A surface rich in arginine and glutamine is difficult to bind, because its flexible, polar side chains are already well served by water. A binder must replace the hydrogen bonds it displaces while finding enough nonpolar surface to bury. The transcriptional regulator ArsR1, involved in arsenic resistance in Pseudomonas putida, posed this problem for a helical minibinder of 63 residues.

Target sequence: MAVRAFPGGHMREILTPPIVFKCLADDTRARMTLLIAREGELCVCELTHALELSQPKISRHLAQLREAGILMDRRKGQWVYYRLHPEVPQWVDAMLKGVVDANQEWLSPDALRLAEMGERPQSPVACA

Starting binder sequence: NDEISPEIEAEIERAARDVKESGSLDRAVEVYRKVKNSPHQNIFAYELVDVMTDEELDALFSQ

None of these binders was made or assayed, and all structures and effects on binding were computed. Each mutant was compared with the template, meaning the best design up to that point. The first template was the starting binder, which the model could not place reliably on the target.

D54S, in the binder's fourth helix, was predicted to be harmless but brought no gain. It traded a carboxylate for a small, neutral hydroxyl group. The binding mode remained undefined, and the substitution was not kept.

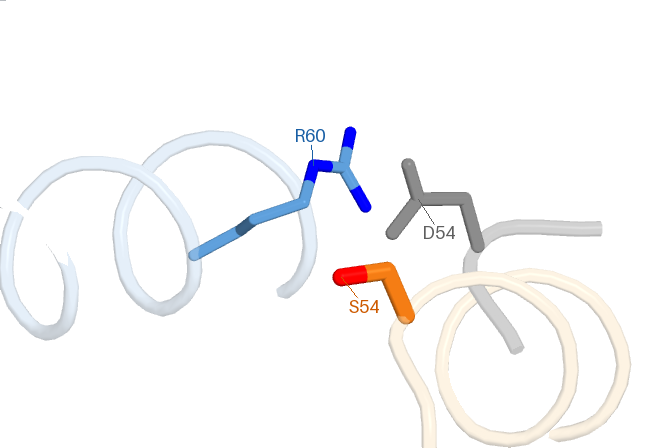
Binder substitution D54S is shown with target R60, with the old side chain in gray, the new one in orange and the target residue in blue. In every panel, a dashed line is a polar contact in that particular model; only those that persist from model to model count as bonds in the text.

D2L ranked about level with the template. Leucine offered hydrophobic surface in place of a charge in the binder's N-terminal loop, but no dependable pose emerged.

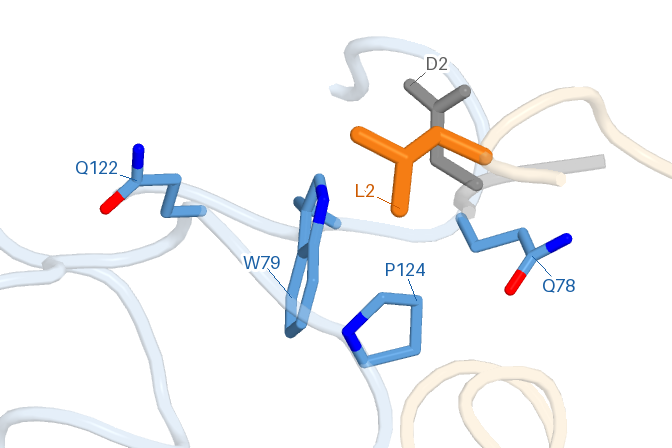
D2L is shown with target Q78, W79, Q122 and P124.

D2N was computed to be neutral. Asparagine preserved the approximate shape of aspartate without its charge, and placement stayed uncertain. Neither a polar nor a nonpolar replacement had mattered, so binder D2 remained.

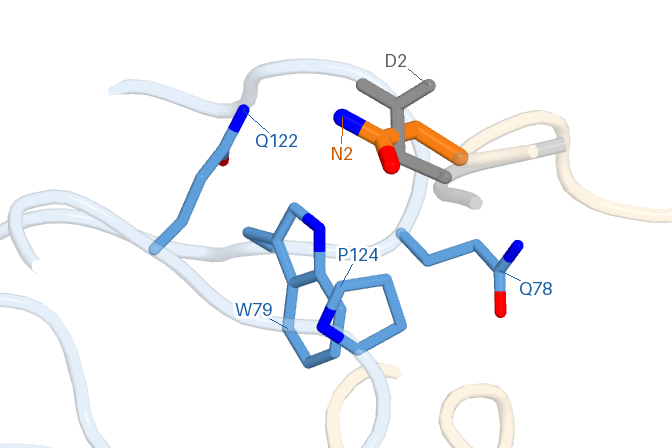
D2N is shown with target Q78, W79, Q122 and P124.

E3H was expected to leave affinity about unchanged. An imidazole ring replaced the next acidic group in the same loop, without settling the binder on the target.

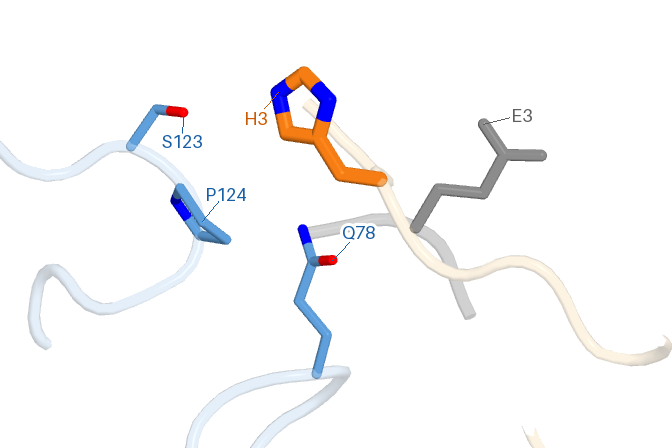
E3H appears with target Q78, S123 and P124.

E9L was about as likely to bind as the template, by the model. Leucine generally suits a helix, but substituting it for glutamate in the binder's first helix yielded no trustworthy contacts.

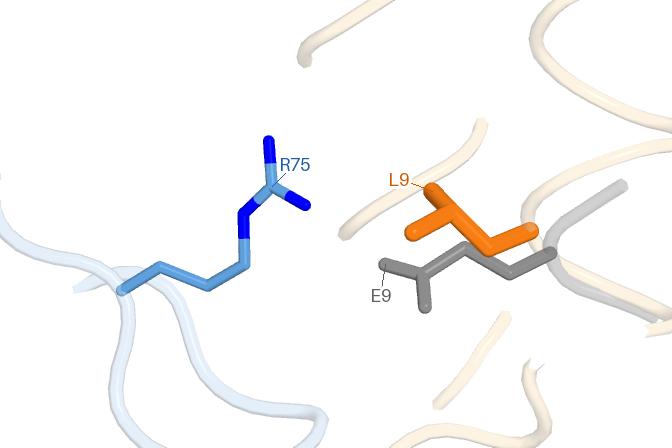
E9L appears with target R75.

P39N made no appreciable difference to the ranking. It exchanged a rigid proline at the start of the binder's third helix for a more flexible, polar residue. The pose was still unresolved, and the starting binder remained the template.

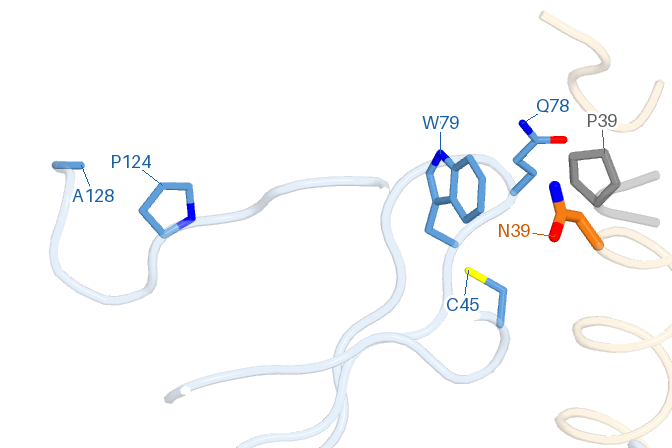
P39N is drawn with target C45, Q78, W79, P124 and A128.

D2N + Q41L + V49T was computed to be unfavorable. In the third helix, an amide became hydrocarbon and a valine methyl group became a hydroxyl. D2N alone had been neutral, which cast suspicion on the helix substitutions, but there were no reliable contacts to distinguish them.

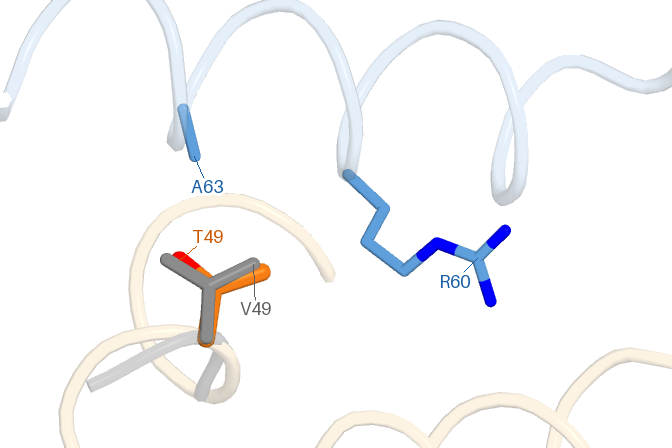
V49T is shown with target R60 and A63, with the old binder superimposed on the new pose.

N1L ranked alongside the template. A hydrophobic side chain at the binder's very N terminus did not define a binding mode, and it was not adopted.

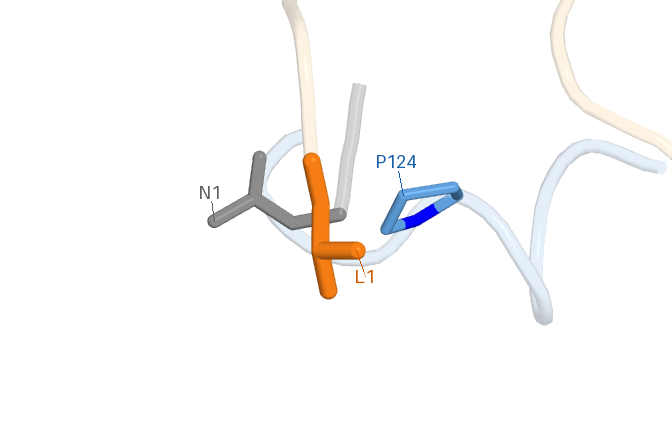
N1L is drawn with target P124.

N1G + E3H + P39E was predicted to be harmful. The mutant had a more flexible terminus, and it lost a negative charge in the loop while gaining one on the third helix. E3H had been tolerated alone, but without a credible pose the loss could not be traced further.

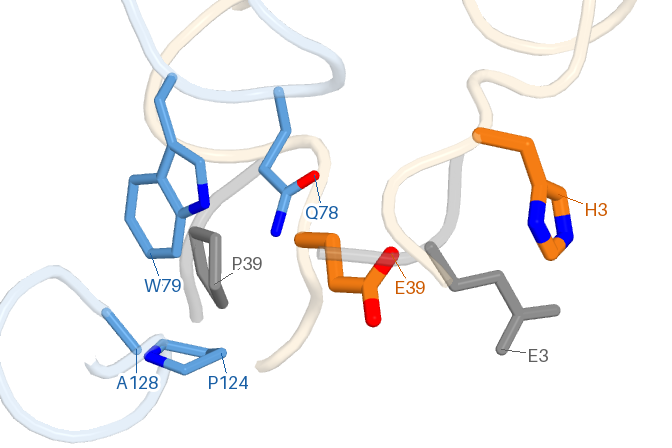
P39E and E3H are shown with target Q78, W79, P124 and A128.

H40M + Q41L + M52Q ranked worse. Two polar positions in the third helix became hydrophobic, while a methionine in the following loop became polar. Placement was again too uncertain to explain the result. Q41L had now appeared in two unfavorable mutants, though neither isolated it.

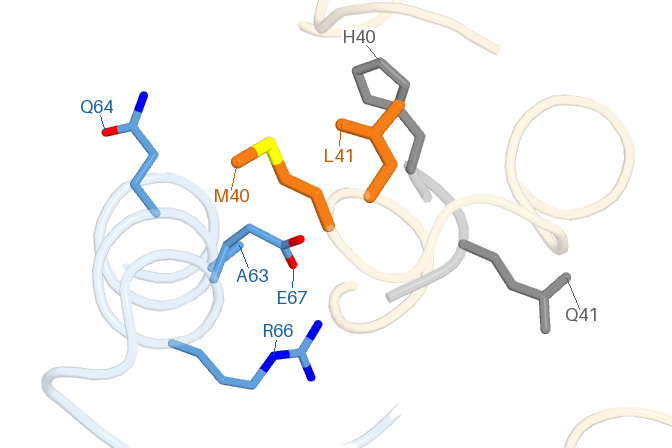
H40M and Q41L are shown with target A63, Q64, R66 and E67, with the old binder overlaid on the new pose.

I4H + P39M + Y46R was expected to reduce affinity. It removed an aliphatic side chain from the N-terminal loop and both a proline and an aromatic ring from the third helix. An added arginine might suit an arginine-rich surface poorly, but no dependable structure supported that inference. The template was still the starting binder.

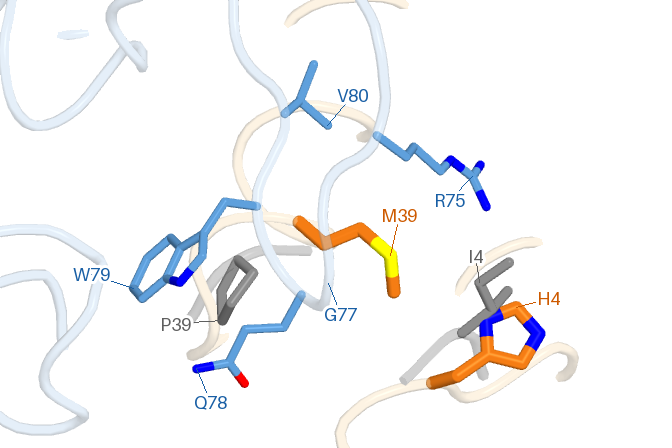
P39M and I4H are shown with target R75, G77, Q78, W79 and V80, with the old binder superimposed on the new pose.

A45V was computed to be favorable and became the template. The model now placed the binder with confidence, with V45 of the third helix resting against target Q55. Valine has two more methyl groups than alanine, and this modest bulk may have improved the fit between the binder helix and the target helix bearing Q55.

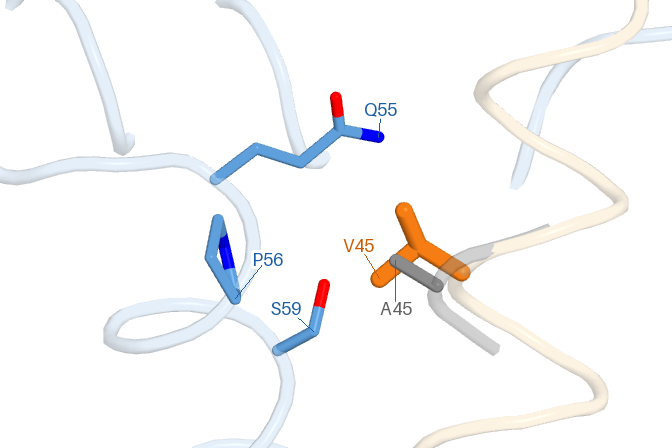
A45V appears with target Q55, P56 and S59.

H40S + V49I + E55D ranked far better than the A45V template. Binder H40 had made no persistent contact, whereas S40 hydrogen-bonded to target Q78 through both its side chain and its backbone. Further along the third helix, V49 had lain against target S59 and R60, with a backbone hydrogen bond to R60. The longer I49 kept these interactions and also reached target A63. Position 55, in the binder's fourth helix, made no lasting contact as either acid. Elsewhere, binder D2 gained a backbone-to-backbone hydrogen bond with target Q78, and binder I4 lost contact with target G77.

A short hydrogen-bonding side chain at one end of the helix and fuller nonpolar packing at the other plausibly explained the large gain, although no substitution was tested alone. All three were carried forward.

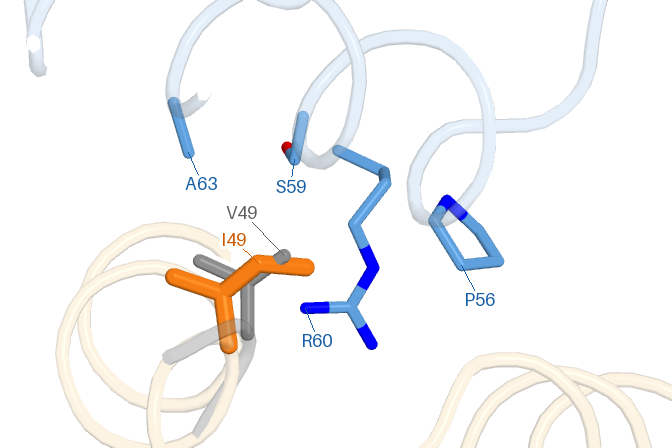
V49I is drawn with target P56, S59, R60 and A63.

P39Q was less likely to bind than the new template, by the model. Binder P39 had rested against target Q78 and W79. Glutamine retained both contacts, added a hydrogen bond to Q78 and reached target P124. Binder Q41 also gained packing against target Q55, while binder Y46 and E47 engaged target R75 through packing and a salt bridge, respectively. However, the backbones of binder I49 and M52 lost their hydrogen bonds to target R60, and binder D58 lost its salt bridge to target K57. These losses may have outweighed the new interactions, and proline was retained.

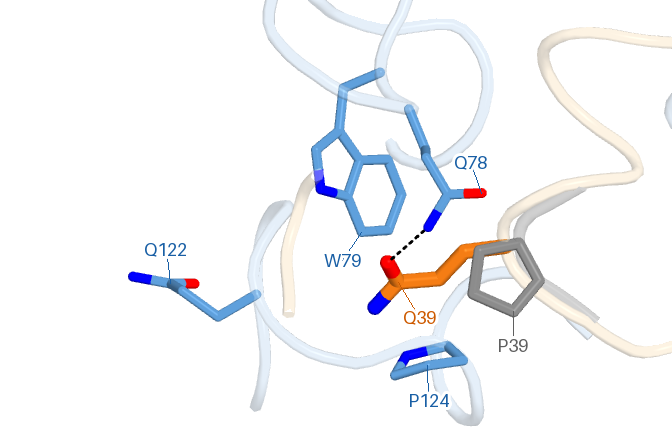
P39Q is shown with target Q78, W79, Q122 and P124.

I49T was predicted to be harmless, with no advantage. Threonine still touched target S59 and R60 and added a hydrogen bond to S59, but it did not reach A63. The backbone hydrogen bonds from binder positions 49 and 52 to target R60 disappeared, as did a close approach between the negative charges of binder D50 and target E67. The new bond and the relieved repulsion may have offset the losses. The template kept I49.

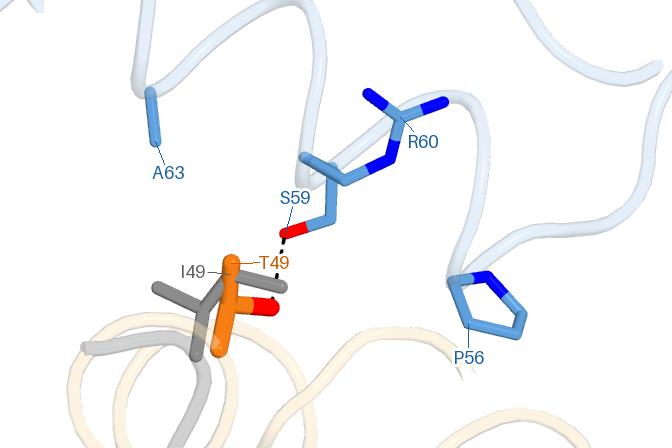
I49T appears with target P56, S59, R60 and A63.

Y46W was expected to enhance affinity and was incorporated into the template. From the third helix, tyrosine had hydrogen-bonded to target D73 and packed against D73 and V80 on the target's strands. Tryptophan preserved the hydrogen bond and the V80 contact, while its other packing shifted from D73 to target R75. An indole can donate a hydrogen bond while presenting a broad aromatic face to arginine, which probably suited this spot. The improvement came despite the loss of the salt bridge between binder D58 and target K57.

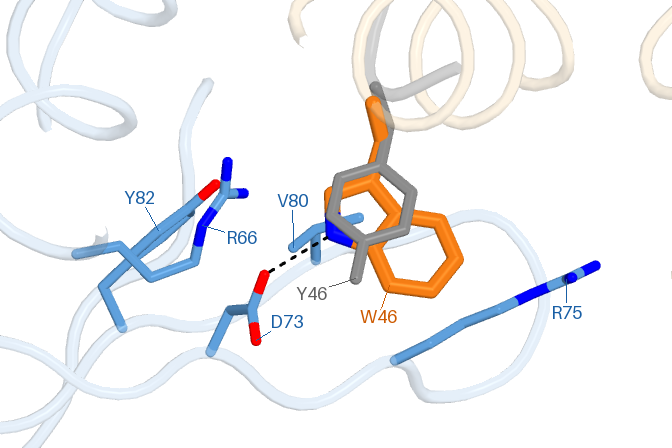
Y46W is drawn with target R66, D73, R75, V80 and Y82.

E9G was computed to be neutral and was not kept. Binder E9 had formed a salt bridge with target R75, whereas glycine made no persistent contact. Meanwhile, binder N42 gained packing against target W79. Either this compensated, or the salt bridge contributed little, as is common for ion pairs exposed to water.

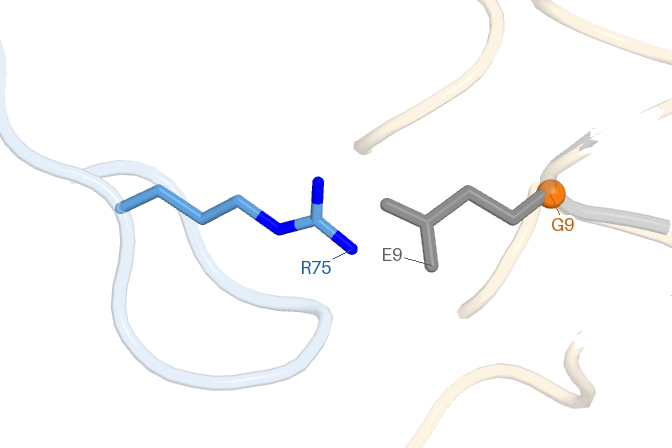
E9G is shown with target R75.

The best design overall was H40S + A45V + Y46W + V49I + E55D. It ranked far better than the starting binder, and its interface was predicted with moderate confidence.

Final binder sequence: NDEISPEIEAEIERAARDVKESGSLDRAVEVYRKVKNSPSQNIFVWELIDVMTDDELDALFSQ

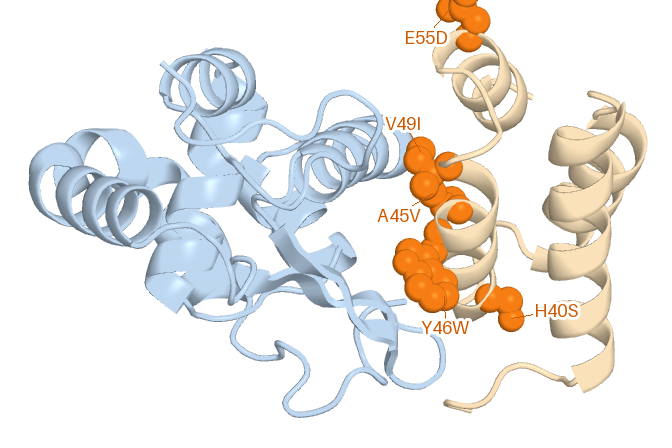
The final complex is shown with the target in pale blue, the binder in pale orange and the side chains that differ from the start as orange spheres.

Taken together, the predictions favored a binder whose third helix spanned the target's Q55 to R66 helix and the strands and loop from D73 to Y82. At the start of that binder helix, they favored proline at 39 against target Q78 and W79, and a small hydroxyl side chain at 40 bonded to Q78. The amides of binder Q41 and N42 hydrogen-bonded to target Q55, and binder I43 lay against target R75 and Q78. Valine was preferred to alanine at binder position 45, although its contact with Q55 did not persist in the final model. Position 46 suited a large aromatic hydrogen-bond donor facing target D73, R75 and V80. Position 49 accepted a branched side chain, either isoleucine or threonine, against target S59 and R60.

Around this core, binder D50 and D54 paired with target R66 and R60, respectively, and the backbone at binder positions 49, 52 and 53 also held R60. Hydrophobic binder L57 and F61 covered target P56, while the N-terminal loop met target Q78 and W79. The predictions gave no reward for removing single acidic groups from a binder that lacked a defined pose. They argued against glutamine at 39, whose added contacts came with lost bonds to target R60, and, less conclusively, against the combinations containing Q41L, P39E or Y46R.